The target is a FeoA-like domain-containing protein from Mucispirillum, a member of a family associated with bacterial ferrous iron transport.

Target sequence: MKLSDAVANNTYIISSLSCDNHSDTLRISALGFIPGSKIKLLQSSPYKICVIGSGKIAISDNMADMINVEK

The site spans a helix, neighboring strands and loops, and mixes hydrophobic side chains with polar and charged ones. The binder is an antibody Fv with a heavy chain (HC) and a light chain (LC).

Starting design: VH: QVQLLESGAVLARPGTSVKISCKASGFNFLGYTLHWVKQRPGQGLEWIGGNFPGFGYTMYDPKFQGRVTITADTSTSTVFMELSSLRSEDTAVYYCARLGRGSFLYWGQGTLVTVSS VL: DIQMTQSPSSLSASVGDRVTITCKASQDIDGFLSWYQQKPEKAPKSLIYYADDLEDGVPSRFSGSGSGTDYTLTISSLQPEDFATYYCLQTWDLPRTFGGGTKVEIK

Predicted structure:
């Protein structure tokens, strides 16, 4: 499932990244979105707010479409 | 079609090093983690570690850390495992596998490493 | 490290039997458990992911269940091709850890 379709107040694990180019992969990974990482989705609208480790990251729907998660 | 093709069997002496490879095809190499799993003859499966080629991120089981090095070459879509200071208990089949949707769905054929004097 | 205690370590069964294999995790793994079948000299084959989701092409006689720390693989009517060794794997935390395996043999 894409992170863009995920439901708020749930914990997910990132399974893979589906980016069209390596620069997007590097940018998303540098924010902490690395396969195997646990994320908690706090808010899904109007933009996604995620907890990764101790950090809180806001991401767009376009970025969330590049991140595959599992529940 | 996803494929993981491992390098050929190795016969090595104690105290030396071995480096084995896993060439990936049929998927976005930069988007998935690739992992190494050990199986001694007649024994169970043991996770060694993994690599995320998209970011160069590597993870290890502490039991293997210090003797195992996992690397990737994005230009050839290949992941490597190097095991140093070989011992007899390192005699095993080493599988590469891709972790995806909650499982290791795709596996290499396995590489037999035999350590003998 | 999360310890995965798989039981039994081996069992003997006849074709048509219902077979149950269990894995117990040393802590809650929130359903992040997969099941594998392995035949001699072959790579493991994924059967089940997310505790109870069947991989494509896996026969419906295989099913998974469980939550928290306790997980079960069931084969509802054992077939000749099901004699193999079965492993569970947790992917909740690092290091990834397999159960010790269950060898299913012909009675």
């Amino acid at each position: 499932m894409k992170l863009s379709d995920a439901v708020a107040n749930n914990t997910y694990i990132i399974s893979s990244l589906s980016c069209d180019n390596h620069s997007d992969t590097l940018r998303i990974s540098a924010l902490g979105f690395i396969p195997g990482s646990k994320i908690k989705l706090l808010q899904s609208s109007p933009y996604k707010i995620c907890v990764i480790g101790s950090g809180k990251i806001a991401i767009s729907d376009n970025m969330a479409d590049m991140i595959n998660v599992e529940k | 079609q996803v494929q993981l093709l491992e390098s050929g069997a190795v016969l090595a002496r104690p105290g030396t090093s071995v480096k084995i490879s896993c060439k990936a095809s049929g998927f976005n190499f930069l988007g998935y983690t690739l992992h190494w799993v050990k199986q001694r003859p007649g024994q169970g499966l043991e996770w060694i570690g993994g690599n995320f080629p998209g970011f160069g991120y590597t993870m290890y089981d502490p039991k293997f850390q210090g003797r195992v090095t996992i690397t990737a070459d994005t230009s050839t879509s290949t992941v490597f495992m190097e095991l140093s200071s070989l011992r007899s208990e390192d005699t095993a089949v080493y599988y590469c596998a891709r972790l995806g949707r909650g499982s290791f769905l795709y596996w290499g054929q396995g590489t037999l490493v035999t350590v003998s004097s | 490290d999360i310890q995965m205690t798989q039981s039994p370590s081996s069992l003997s069964a006849s074709v048509g039997d219902r077979v149950t294999i269990t894995c117990k995790a040393s802590q809650d793994i929130d359903g992040f458990l997969s099941w594998y079948q392995q035949k001699p000299e072959k790579a493991p084959k994924s059967l089940i992911y997310y505790a109870d989701d069947l991989e494509d092409g896996v026969p419906s006689r295989f099913s998974g269940s469980g939550s928290g720390t306790d997980y079960t693989l069931t084969i509802s009517s054992l077939q000749p091709e099901d004699f193999a060794t079965y492993y569970c794997l947790q992917t909740w935390d690092l290091p990834r850890t397999f159960g010790g395996g269950t060898k299913v043999e012909i009675k």

All complexes described here are computer models, and every outcome is a prediction rather than a measurement. Binder residues carry the label HC or LC and are numbered sequentially along each chain; unlabelled residues belong to the target. Each variant is made from and compared with the running best, initially the starting design.

Q: LC Asp93, in CDR-L3, forms a salt bridge with the target's Lys38. What comes of LC Asp93 to Trp?

A: A predicted loss, so the aspartate stays. Tryptophan only grazes Lys38, and its neutral bulk probably cannot make up for the missing charge pair.

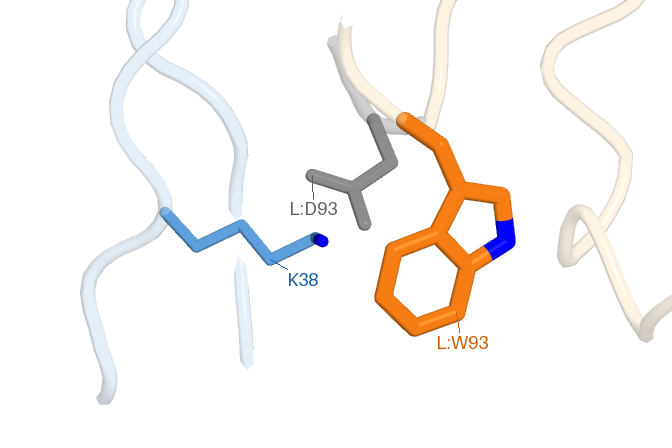
LC Asp93 to Trp beside Lys38, with the old side chain gray, the new one orange and target residues blue. Throughout, dashed lines are the polar contacts of just the one model drawn; only those that persist from model to model count as bonds in the text.

Q: HC Phe55, in CDR-H2, lies against Leu26, Ser29 and Ala30 on the target's helix and Ile34 in a loop. How does HC Phe55 to Val fare?

A: It underperforms badly in silico and is dropped. The model cannot place this variant reliably, so its contacts are unknown. Valine is hydrophobic but probably too short to span the patch that the ring covers.

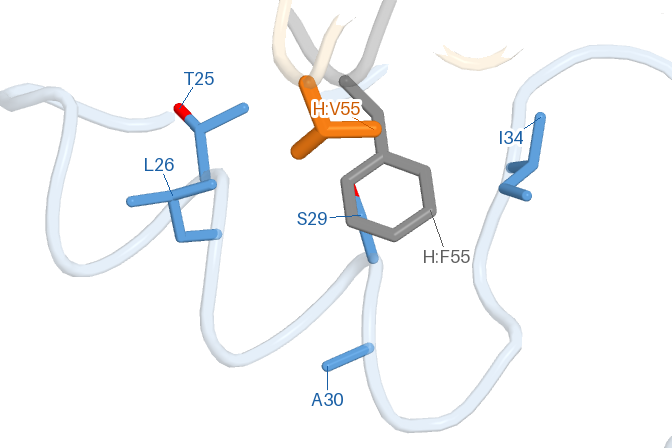
HC Phe55 to Val, with Thr25, Leu26, Ser29, Ala30 and Ile34.

Q: HC Gly102, in CDR-H3, hydrogen-bonds to Glu70 through its backbone. What does HC Gly102 to Ile do?

A: The prediction is about level, and glycine stays. Isoleucine rests against Ile13 and Glu70 without the backbone bond. Among other shifts, LC Tyr50 leaves Glu70 and LC Trp92 trades Ile13 for Thr11, so gains and losses may cancel.

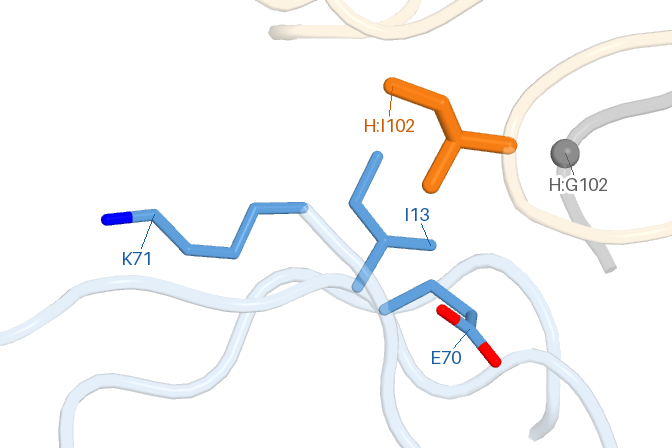
HC Gly102 to Ile, with Ile13, Glu70 and Lys71.

Q: LC Phe32, in CDR-L1, contacts Ile13, Glu70 and Lys71. What follows from LC Phe32 to Tyr?

A: No clear change is predicted, and the mutation is not kept. Tyrosine retains Ile13 and Glu70 and hydrogen-bonds to the Glu70 backbone. That may be offset by losing the Lys71 contact and the bond from LC Tyr50 to Glu70.

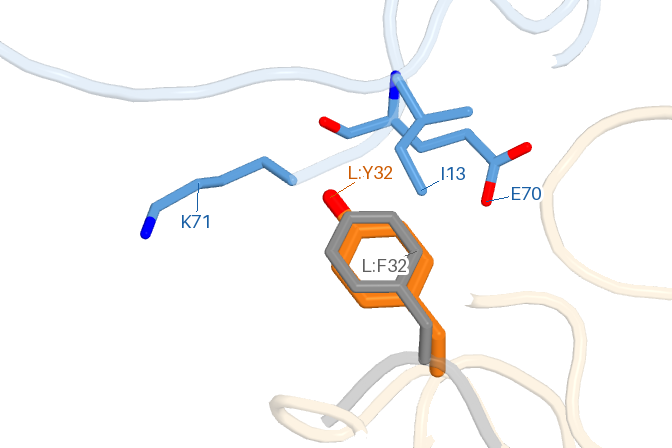
LC Phe32 to Tyr, with Ile13, Glu70 and Lys71.

Q: HC Phe55 bridges the target's helix and Ile34. What about HC Phe55 to His?

A: This mutation is expected to hurt and is discarded. Histidine keeps only Ser29, letting go of Leu26, Ala30 and Ile34, and LC Tyr50 loses its bond to Glu70. A smaller, more polar ring seems a poor match for this largely nonpolar patch.

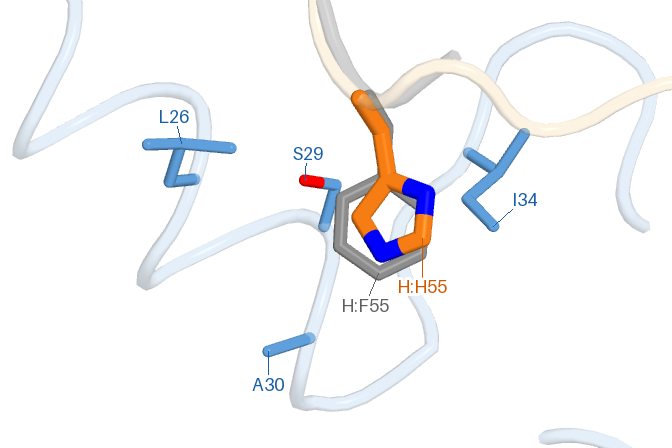
HC Phe55 to His, with Leu26, Ser29, Ala30 and Ile34.

Q: LC Asp30, in CDR-L1, just brushes Lys71. What is the effect of LC Asp30 to Gln?

A: It is neutral in silico, leaving the running best unchanged. Glutamine finds no lasting contact with the target, while LC Trp92 picks up Thr11. The negative charge at this peripheral position appears to contribute little.

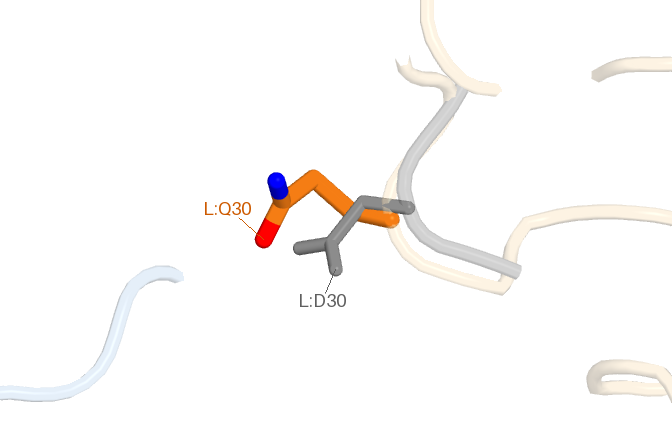
LC Asp30 to Gln, with no target residue near enough to be drawn.

Q: HC Gly102 meets Glu70 with a backbone hydrogen bond. How does HC Gly102 to Asn compare?

A: The two come out about even in silico, so glycine remains. Asparagine touches Ile13, but both this position and LC Tyr50 lose Glu70, while LC Phe32 exchanges Lys71 for Thr11 and Tyr12. As with isoleucine, the interface seems to accommodate a side chain by rearranging, without net benefit.

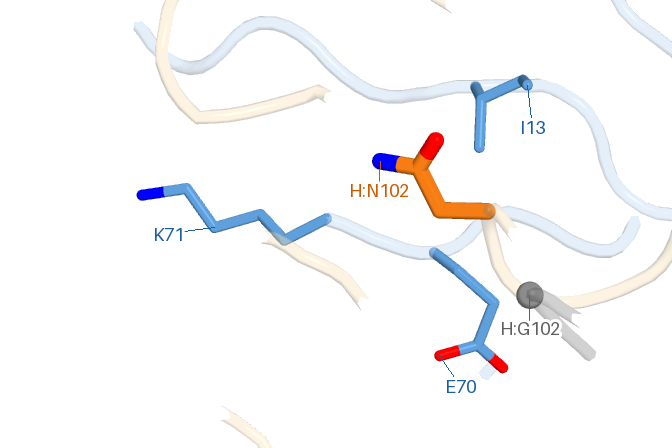
HC Gly102 to Asn, with Ile13, Glu70 and Lys71.

Q: The ring of LC Phe32 sits against Ile13, Glu70 and Lys71. What happens with LC Phe32 to Gly?

A: The predicted loss is large, and the variant is set aside. No dependable arrangement of the complex emerges. Since tyrosine is tolerated here, the ring probably supplies packing that glycine cannot, and glycine may also loosen the loop.

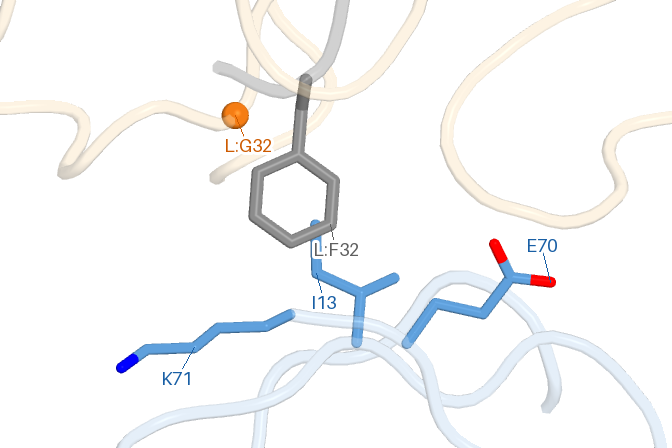
LC Phe32 to Gly, with Ile13, Glu70 and Lys71.

Q: HC Gly31, in CDR-H1, makes a backbone-to-backbone hydrogen bond with Leu17. Where does HC Gly31 to Leu lead?

A: The variant underperforms in silico and is not kept. Leucine preserves the bond and adds packing against Leu17, but other changes include HC Leu30 losing His22, LC Trp92 losing Ile13, and LC Tyr50 moving its bond to the Glu70 backbone. Bulk where the backbones meet may disturb the wider fit.

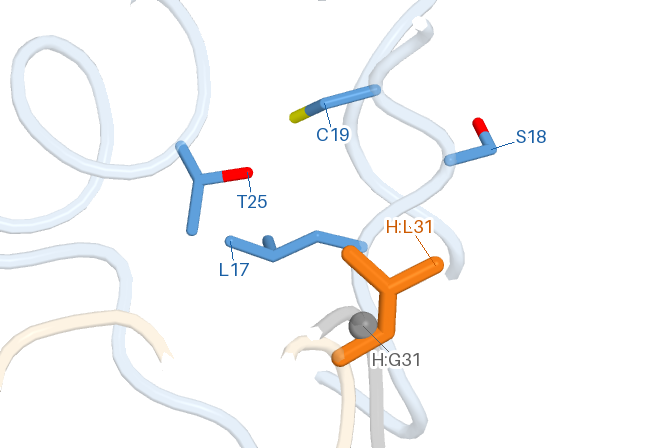
HC Gly31 to Leu, with Leu17, Ser18, Cys19 and Thr25.

Q: LC Trp92, in CDR-L3, lies against Ile13 and Lys38, and its backbone hydrogen-bonds to Lys38. What results from LC Trp92 to Lys?

A: It is expected to hurt severely, so tryptophan stays. The modelled complex is too uncertain for contacts to be read. Plausibly, lysine both removes a broad packing surface and brings a repelling positive charge close to Lys38.

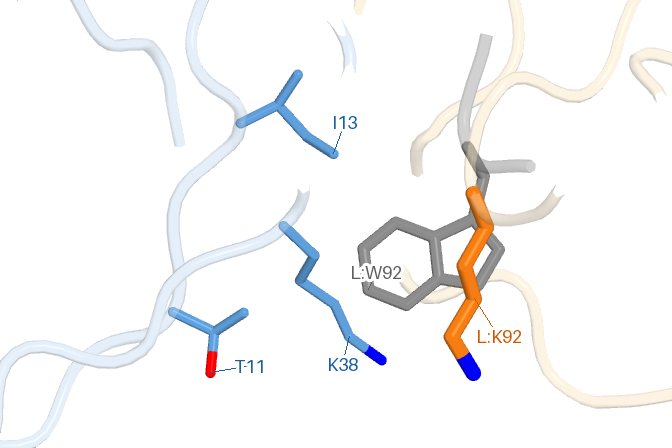
LC Trp92 to Lys, with Thr11, Ile13 and Lys38.

Q: LC Tyr50, in CDR-L2, leans on Glu70 and hydrogen-bonds to it. How does LC Tyr50 to Ile fare?

A: A predicted gain makes this the running best. Isoleucine keeps the Glu70 contact without the hydrogen bond, and HC Phe52 now reaches Thr25. The bond may be worth little, since water competes for charged groups, and a more compact side chain may let the binder settle better.

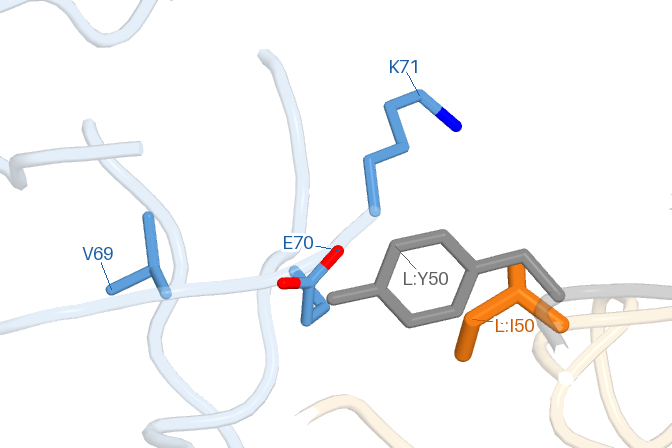
LC Tyr50 to Ile, with Val69, Glu70 and Lys71.

Q: LC Arg96, in CDR-L3, makes only glancing contact with Gly36. With LC Ile50 in place, what does LC Arg96 to His do?

A: The prediction hardly moves, and arginine is retained. Histidine has no consistent partner on the target, and HC Phe52 loses Thr25. Neither contact appears decisive in this design.

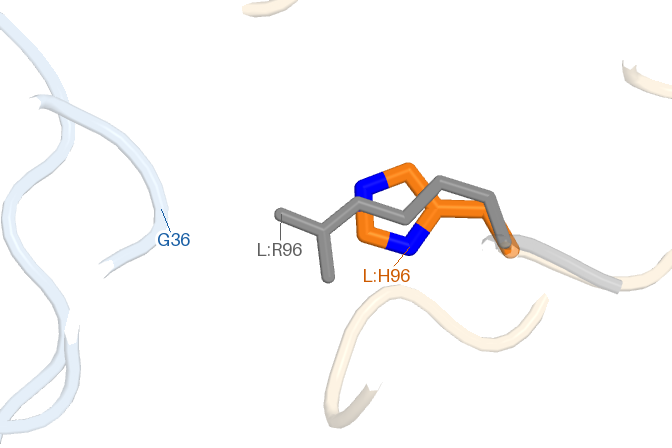
LC Arg96 to His, with Gly36.

Q: HC Leu99, in CDR-H3, skims Ser15. What comes of HC Leu99 to His?

A: It roughly ties with the running best in silico and is not adopted. Histidine likewise only skims Ser15, so it apparently offers the target nothing new.

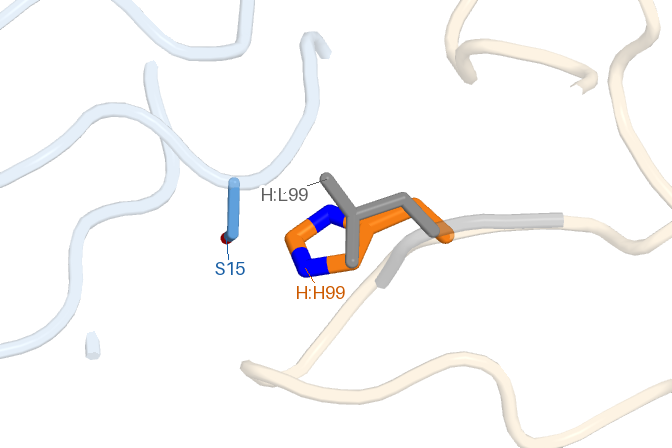
HC Leu99 to His, with Ser15.

Q: LC Thr91, in CDR-L3, is in marginal contact with Ile13. What about LC Thr91 to Leu?

A: The variant outperforms the running best in silico, and LC Leu91 is carried forward with LC Ile50. Leucine itself still only grazes Ile13. HC Phe52 gains Ile34, LC Phe32 moves from Glu70 and Lys71 to Thr11 and Tyr12, and LC Trp92 loses Ile13. The benefit may be indirect, through reshaped loops, but the contacts do not settle it.

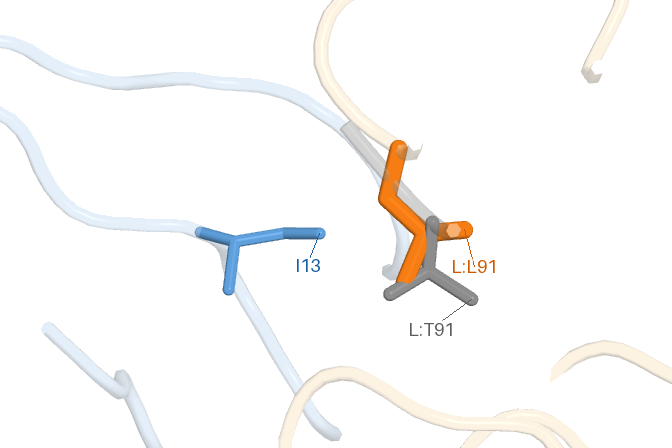
LC Thr91 to Leu, with Ile13.

Q: HC Phe55 still covers Leu26, Ser29, Ala30 and Ile34. What follows from HC Phe55 to Pro?

A: A large predicted loss leaves phenylalanine in place. Proline reaches only Ser29, and HC Phe52 shifts from Thr25 to Ser29. Taken with valine and histidine, this suggests a need for a large nonpolar side chain; proline may also strain the loop.

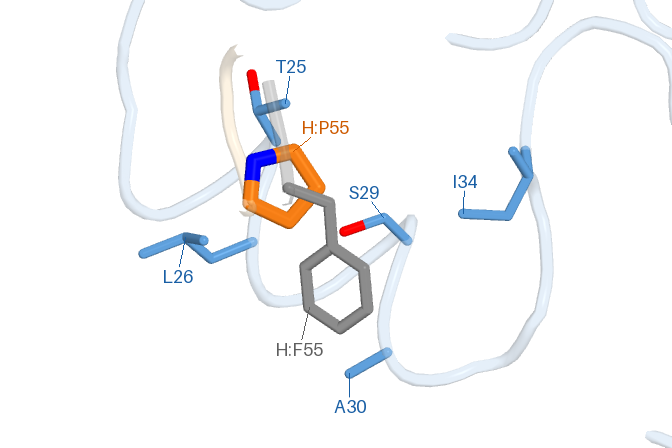
HC Phe55 to Pro, with Thr25, Leu26, Ser29, Ala30 and Ile34.

Q: HC Leu99 now lightly brushes Ser15, Pro35 and Gly36. What is the effect of HC Leu99 to Phe?

A: The mutation is expected to help and joins the running best. Phenylalanine settles against Ile13 and Gly36, although HC Arg101 loses contact with Glu70. The larger nonpolar ring probably fills space that leucine leaves open and that histidine, tried in an earlier design, does not fill either.

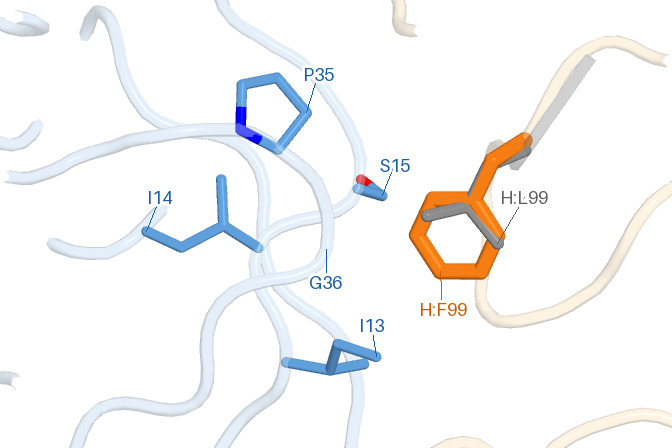
HC Leu99 to Phe, with Ile13, Ile14, Ser15, Pro35 and Gly36.

Q: Which design is best overall?

A: The one combining LC Tyr50 to Ile, LC Thr91 to Leu and HC Leu99 to Phe. It shows a large predicted gain over the start, and its interface is modelled with confidence.

Final design: VH: QVQLLESGAVLARPGTSVKISCKASGFNFLGYTLHWVKQRPGQGLEWIGGNFPGFGYTMYDPKFQGRVTITADTSTSTVFMELSSLRSEDTAVYYCARFGRGSFLYWGQGTLVTVSS VL: DIQMTQSPSSLSASVGDRVTITCKASQDIDGFLSWYQQKPEKAPKSLIYIADDLEDGVPSRFSGSGSGTDYTLTISSLQPEDFATYYCLQLWDLPRTFGGGTKVEIK

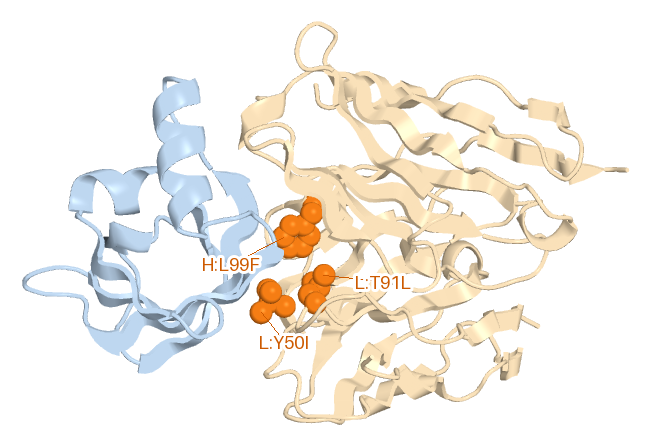
The whole final complex, with the target pale blue, the binder pale orange and side chains that differ from the start as orange spheres.

Q: What does this target want from a binder?

A: The predictions favor large aromatic side chains over its hydrophobic patches. HC Phe55 covers Leu26, Ser29, Ala30 and Ile34, accompanied by HC Phe52 and HC Tyr57, which remain untested. On the strand side, LC Phe32 covers Thr11 through Ile13, LC Trp92 meets Thr11 and Lys38, and HC Phe99 reaches Ile13 and Gly36.

Around these rings, they favor aliphatic residues at LC Ile50 and LC Leu91, a negative charge at LC Asp93 near Lys38, and the small HC Gly31 against the Leu17 backbone. LC Asp30, HC Gly102 and LC Arg96 tolerate the mutations tried, though that arginine hydrogen-bonds to the Gly36 backbone in the final model and may matter more there.

The predictions argue against bulky replacements for HC Gly31 or LC Asp93, and most strongly against giving up the rings of HC Phe55, LC Phe32 or LC Trp92.